Scientist: The target is an acylphosphatase from Oscillospiraceae, or possibly one domain of it: MPAASFLKDVYKIMRYRVKVTGMVQGVGFRYYVSQSAANLGLTGWVKNQWDASVSLEVQGSACKLEQFLKEVQYGNAFAQVDALDCKKIAEQPGESRFEIIR

The starting binder is a nanobody, numbered sequentially along its chain: QVQLVESGGGLVQAGDSLRLSCAASGRTFIIDEMGWFRQAPGKERERVASIRVRSGKTDYADSVKGRFTISRDNAKRTLYLQMNTLKPEDTAVYYCAAMSGGGTKYWGQGTQVTVSS

The two are predicted to dock like this:
Amino acid sequence: MPAASFLKDVYKIMRYRVKVTGMVQGVGFRYYVSQSAANLGLTGWVKNQWDASVSLEVQGSACKLEQFLKEVQYGNAFAQVDALDCKKIAEQPGESRFEIIR
Amino acid sequence: QVQLVESGGGLVQAGDSLRLSCAASGRTFIIDEMGWFRQAPGKERERVASIRVRSGKTDYADSVKGRFTISRDNAKRTLYLQMNTLKPEDTAVYYCAAMSGGGTKYWGQGTQVTVSS
């Protein structure tokens, strides 16, 4: 059986701040992001910015975060994602949902 | 659909205060965020201050922190900018703006603020 410390690394909780640039507002992108996060069991938030970008914070296991970032990069049928700017940040204990901030 | 009309601009001396108002009218949409932007001659428009309508959370440009205060009167659909300790570099046309839930942005016509030394 694998060592307990090895399995602990797979389940480590991490948090990212992500800025998404491109044609990402007014195309259902925040809803797409929120559904993707919820399906992967991730928590955080997503909001539109005045500079036409979308900002988000997302928290969960490293493997689910990796999959989530690939889905965000790919985008939905209507969005064109030009770039992601990801920054690791401190986790927030007790966060239980992923929200679209209005 | 949403019409924004600024007022309260004018000519003042450095160190003076001025209060800008922005009246919102027209069809009611869910507005997520409102803000004040400014543009000086030959410069790009910059964000001065913004407020999230639901939470009341504010954000300010570094150049105005501690001097300007954004606030909103929900009952009157009016956005305010209290500008204290005005400097000549605050001279600009000031614009009220609103952003809807889908990202649509509405802009006012602007009001001139001129600060002489």

Where does it sit?

Colleague: Over target residues Q25, G26, R30, N48, W50, I101 and R102. Binder residues E33, F37, A97, M99 and K105 surround W50, while D32, R52 and R54 face the target's C-terminal end. All structures here are models, and the binding outcomes are predicted from them rather than measured.

Scientist: Explain what M34F, in the binder's CDR1, does to binding.

Colleague: It is predicted to impair binding. M34 only grazes target W50, and the variant has no reliable pose. A rigid ring may fit poorly where flexible methionine sits. The starting design remains the incumbent, our best so far.

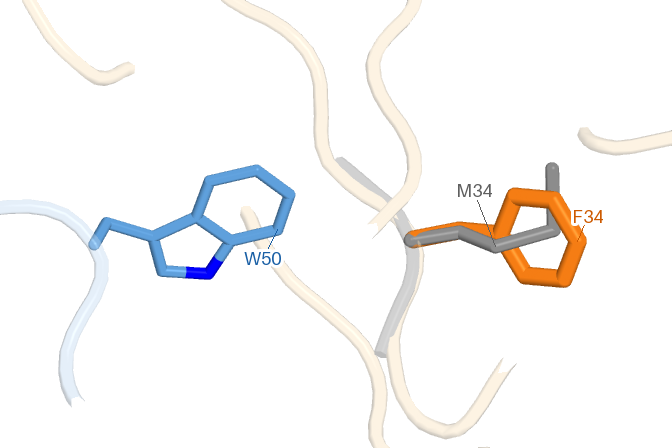
M34F near target W50, overlaid on the earlier pose, with the old side chain gray, the new one orange and target residues blue. In every panel, a dashed line is a polar contact in that particular model; the description keeps to bonds found in a majority of the models.

Scientist: Does D32N, also in CDR1, push affinity up or down?

Colleague: Down, by prediction. D32 rests against target R102, and with asparagine the complex cannot be modelled confidently. The shape is similar, so the lost negative charge is the likely cause.

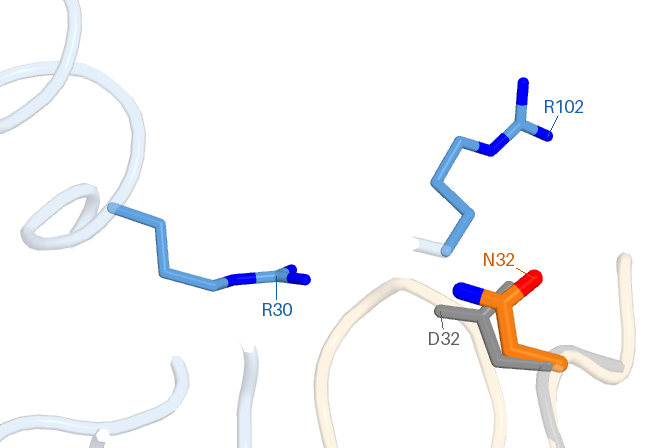
D32N overlaid on the earlier pose, with target R30 and R102.

Scientist: Sort D32S into a bin: stronger binder, weaker binder or no change.

Colleague: Weaker, as modelled, and again without a dependable pose. Both substitutions remove an acid beside target R102, which suggests that polarity alone is not enough here.

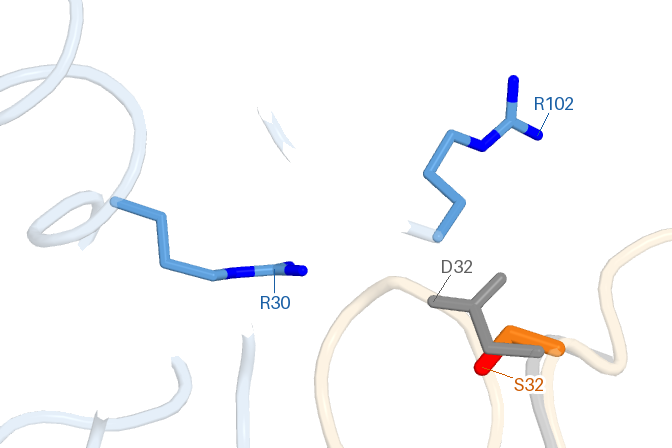
D32S overlaid on the earlier pose, with target R30 and R102.

Scientist: Does E33I, next door, hold the target more firmly than the incumbent does?

Colleague: No, less firmly, the prediction says. E33 both lies against target W50 and hydrogen-bonds to it. Isolewithout a polar tip cannot make that bond, which may be why no clear pose emerges.

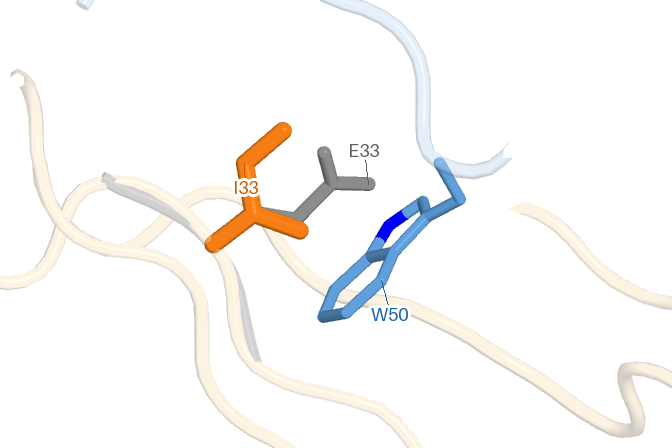
E33I overlaid on the earlier pose, with target W50.

Scientist: What happens to binding with G101D, in CDR3?

Colleague: It likely goes up, and this variant becomes the incumbent. The backbone hydrogen bond to target R30 is there before and after, so the contacts don't explain the gain. Plausibly the added acid suits the positive charge of target R30 and R102.

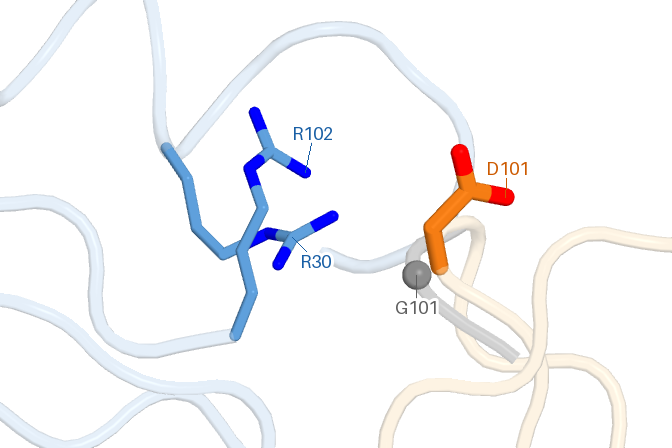
G101D with target R30 and R102.

Scientist: Statement: G103S, in the same loop, would impair recognition of the target. True?

Colleague: True, and severely in the prediction. G103 just brushes target Q25 and N48, and serine leaves the pose uncertain. The loop may need a backbone shape that glycine adopts most easily.

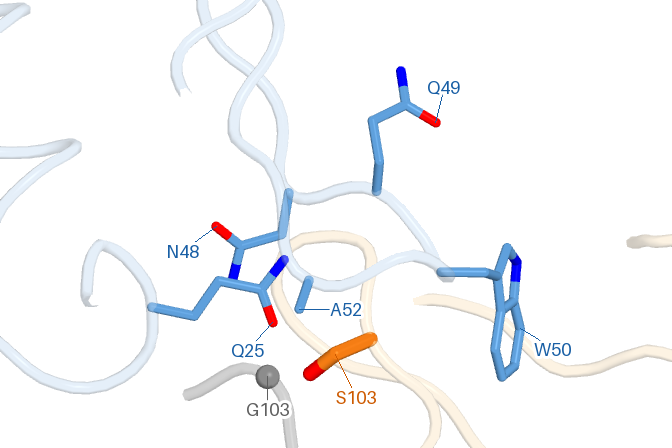
G103S overlaid on the earlier pose, with target Q25, N48, Q49, W50 and A52.

Scientist: What does M99S, in CDR3, do to binding?

Colleague: It greatly impairs predicted binding. M99 lies across target N48, Q49 and W50, while the variant finds no convincing placement. Serine is probably too small and polar to cover that surface.

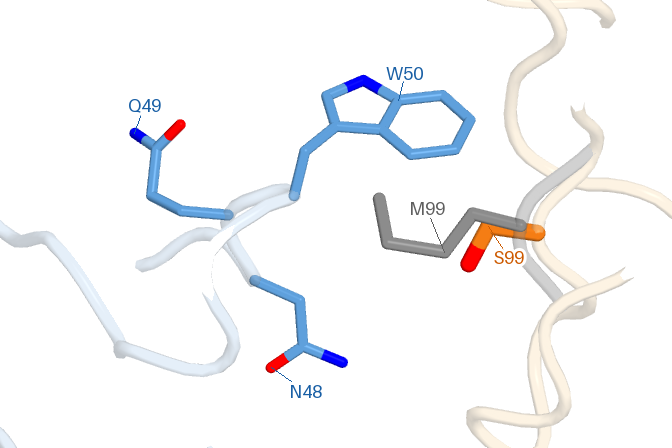
M99S overlaid on the earlier pose, with target N48, Q49 and W50.

Scientist: Which way does D101Y move affinity?

Colleague: Far down, as computed. The binder's D101 has a backbone hydrogen bond to target R30, and with tyrosine no pose is trustworthy. Since glycine is tolerated, the ring's bulk probably adds to the cost of losing the charge.

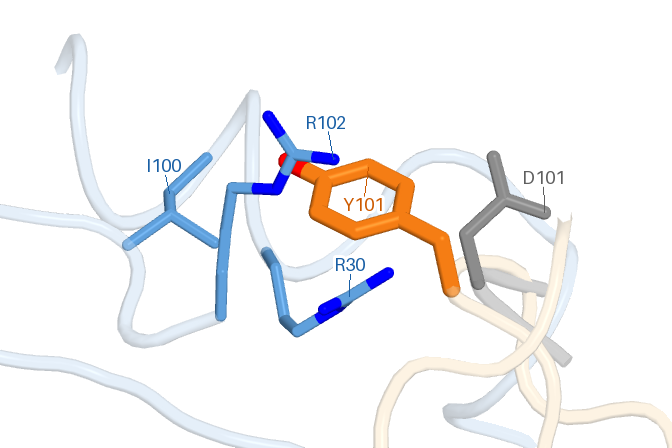
D101Y with target R30, I100 and R102.

Scientist: Stronger, weaker or no change for R52K, in CDR2?

Colleague: Much weaker, by prediction, with no settled pose. R52 presses on target K47 despite their like charges, and hydrogen-bonds to the backbone of target I101 and R102. Lysine keeps the repulsion but lacks arginine's broad, flat tip, which may be what compensates for it.

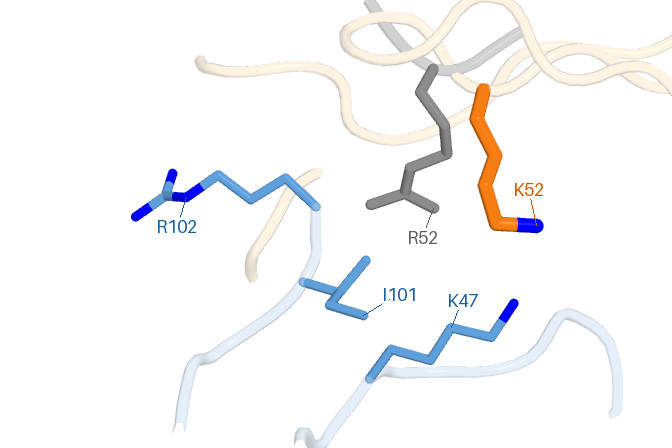
R52K with target K47, I101 and R102.

Scientist: Does R52F hold the target more firmly than the incumbent?

Colleague: Yes, far more firmly in the model, making it the new incumbent. F52 gives up arginine's hydrogen bonds and packs against target K47, I101 and R102. Binder S55 now bonds to the R102 backbone, while D32 loses its packing on that residue. Lysine and arginine have long nonpolar stems, so a neutral ring can plausibly rest on them without repulsion.

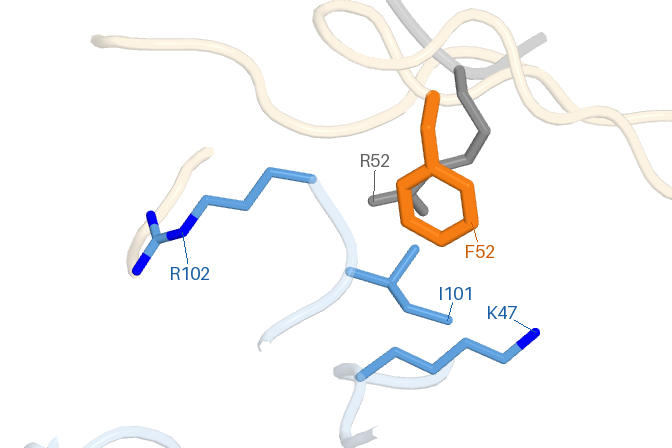
R52F with target K47, I101 and R102.

Scientist: What happens with A98L, at the base of CDR3?

Colleague: Binding likely drops sharply. A98 has only glancing contact with target W50, and the variant cannot be placed with confidence. Leucine may crowd the binder's own residues that line up against W50.

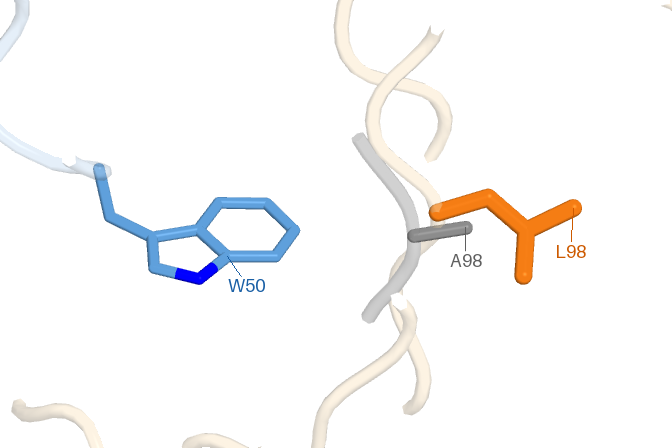
A98L with target W50.

Scientist: Statement: E33Q would impair recognition. True?

Colleague: Not true; predicted recognition improves, and this becomes the incumbent. Q33 keeps the packing and hydrogen bond with target W50 and adds a bond to the backbone of target N48, perhaps because an amide can donate as well as accept. Elsewhere, binder S50 and K105 make new contacts with W50, and D101 bonds to N48. Binder D32 loses a salt bridge to target R30, and M99 comes away from N48 and Q49.

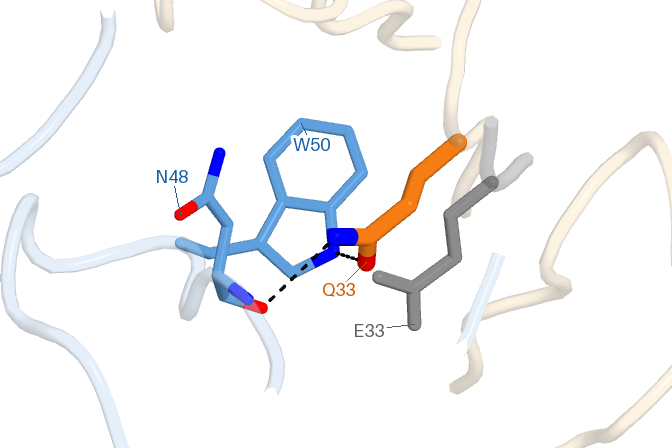
E33Q with target N48 and W50.

Scientist: Explain what Q33L does to binding.

Colleague: It is expected to impair binding badly, and no reliable pose results. Leucine cannot supply Q33's hydrogen bonds to target N48 and W50. Together with the isoleucine variant, that suggests this position needs a polar tip.

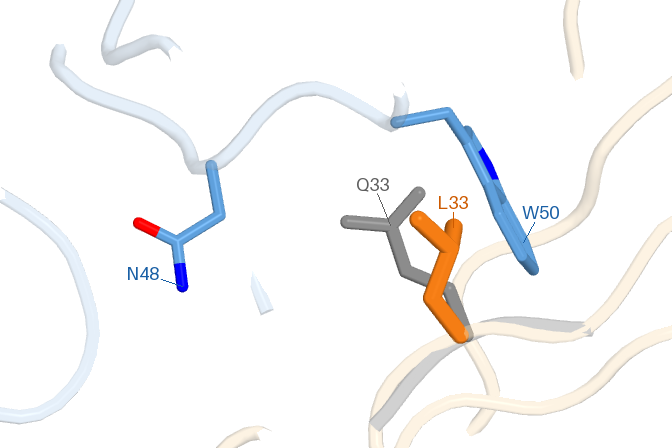
Q33L overlaid on the earlier pose, with target N48 and W50.

Scientist: Up or down for G103D?

Colleague: A long way down, by prediction. Where G103 only skims target Q25, D103 packs on Q25 and G26, hydrogen-bonds to G26 and N48, and forms a salt bridge with R30. Binder D32 also pairs with target R102. However, binder D101 loses its salt bridge to R30 and its bond to N48, and S50 leaves W50. The new contacts may displace better ones, though serine's result points to glycine itself mattering.

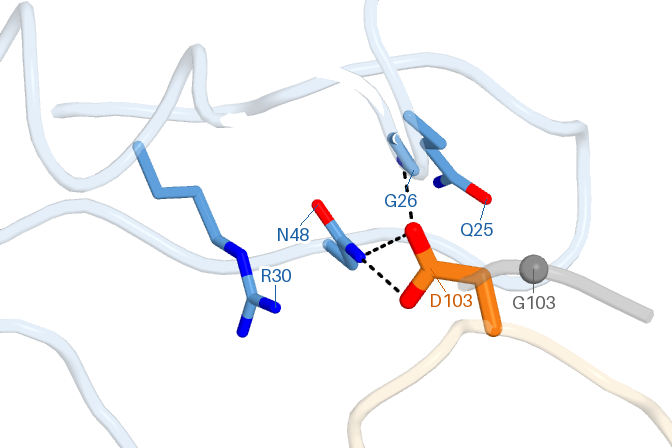
G103D with target Q25, G26, R30 and N48.

Scientist: Which bin does M99L go in?

Colleague: No appreciable change in predicted binding, so the incumbent stays. Leucine packs on target W50 as methionine does. Binder D32 and K57 gain salt bridges to target R30 and E99 respectively, while D101 loses its bond to N48. Set beside serine, this suggests that nonpolar bulk is what counts at 99.

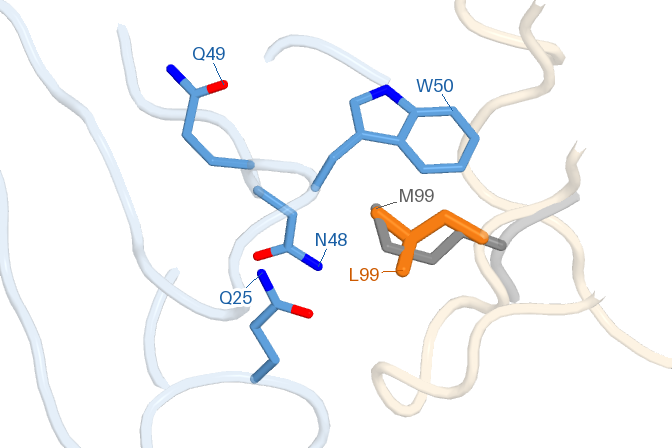
M99L with target Q25, N48, Q49 and W50.

Scientist: Is the target held more firmly with F52L?

Colleague: No, much less firmly, as modelled. L52 still touches target I101 and R102 but no longer K47. Binder D101 loses its bond to N48, although D32 and G102 gain contacts with target R30 and G26. Being nonpolar seems insufficient; the ring's breadth probably lets it span this patch.

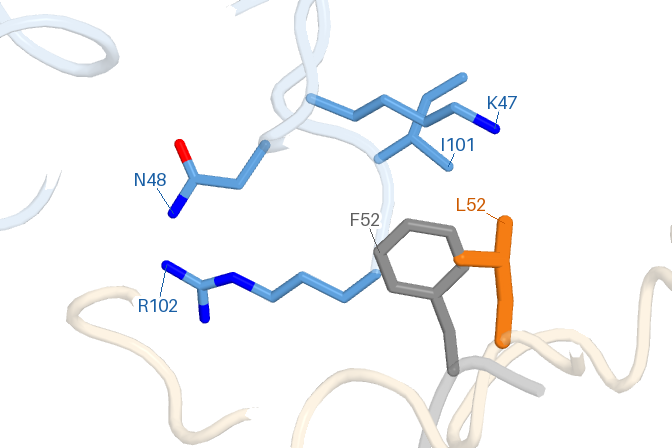
F52L with target K47, N48, I101 and R102.

Scientist: What happens with K57R, in CDR2?

Colleague: Binding likely stays put, and the incumbent is kept. K57 has little contact with target E99 and I101. Arginine forms a salt bridge with E99 and packs on I101, but it also approaches the target's positive R97, which may cancel the benefit.

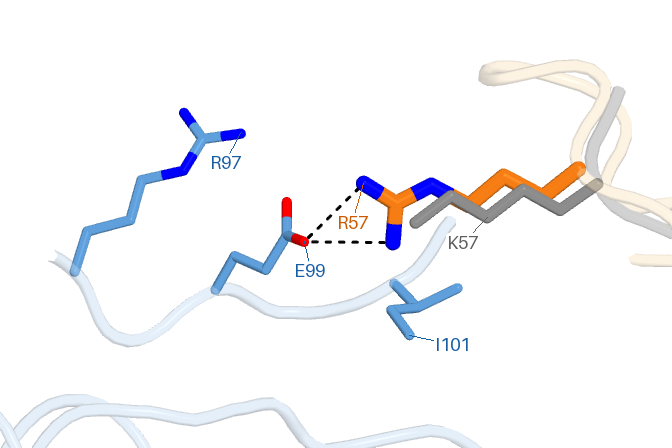
K57R with target R97, E99 and I101.

Scientist: Which design comes out best overall?

Colleague: The one carrying G101D, R52F and E33Q. It is predicted to bind far better than the start, with a confidently modelled interface: QVQLVESGGGLVQAGDSLRLSCAASGRTFIIDQMGWFRQAPGKERERVASIFVRSGKTDYADSVKGRFTISRDNAKRTLYLQMNTLKPEDTAVYYCAAMSDGGTKYWGQGTQVTVSS

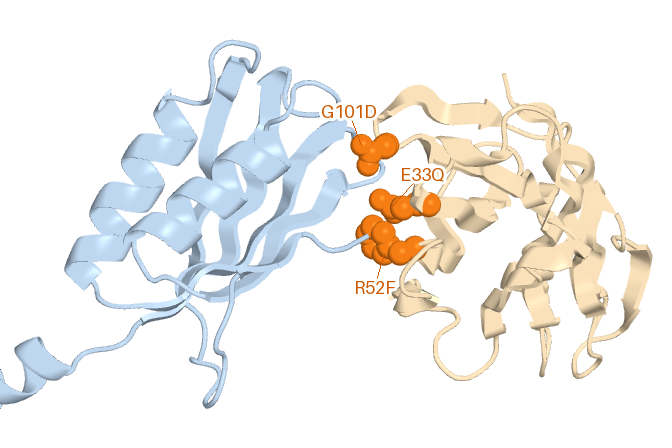
The final complex, with the target pale blue, the binder pale orange and side chains that differ from the start as orange spheres.

Scientist: So what does this target want from a binder?

Colleague: The predictions favor enclosing target W50 with binder Q33, F37, S50, A97, M99 and K105. Position 33 does best with an amide that bonds to both W50 and the N48 backbone, and 99 with methionine or leucine. They favor an aromatic ring at 52, across target K47, I101 and R102, with S55 holding the R102 backbone. They also favor aspartate at 101, which in the final model forms salt bridges with target R30 and R102.

They disfavor purely nonpolar side chains at 33, lysine or leucine at 52, serine at 99, tyrosine at 101, and added bulk at 34 or 98. Glycine at 103 is best kept, as is the acid at 32, though the evidence for 32 comes only from variants of the starting design. Extra contacts alone, as at 57 and 103, bring no predicted gain.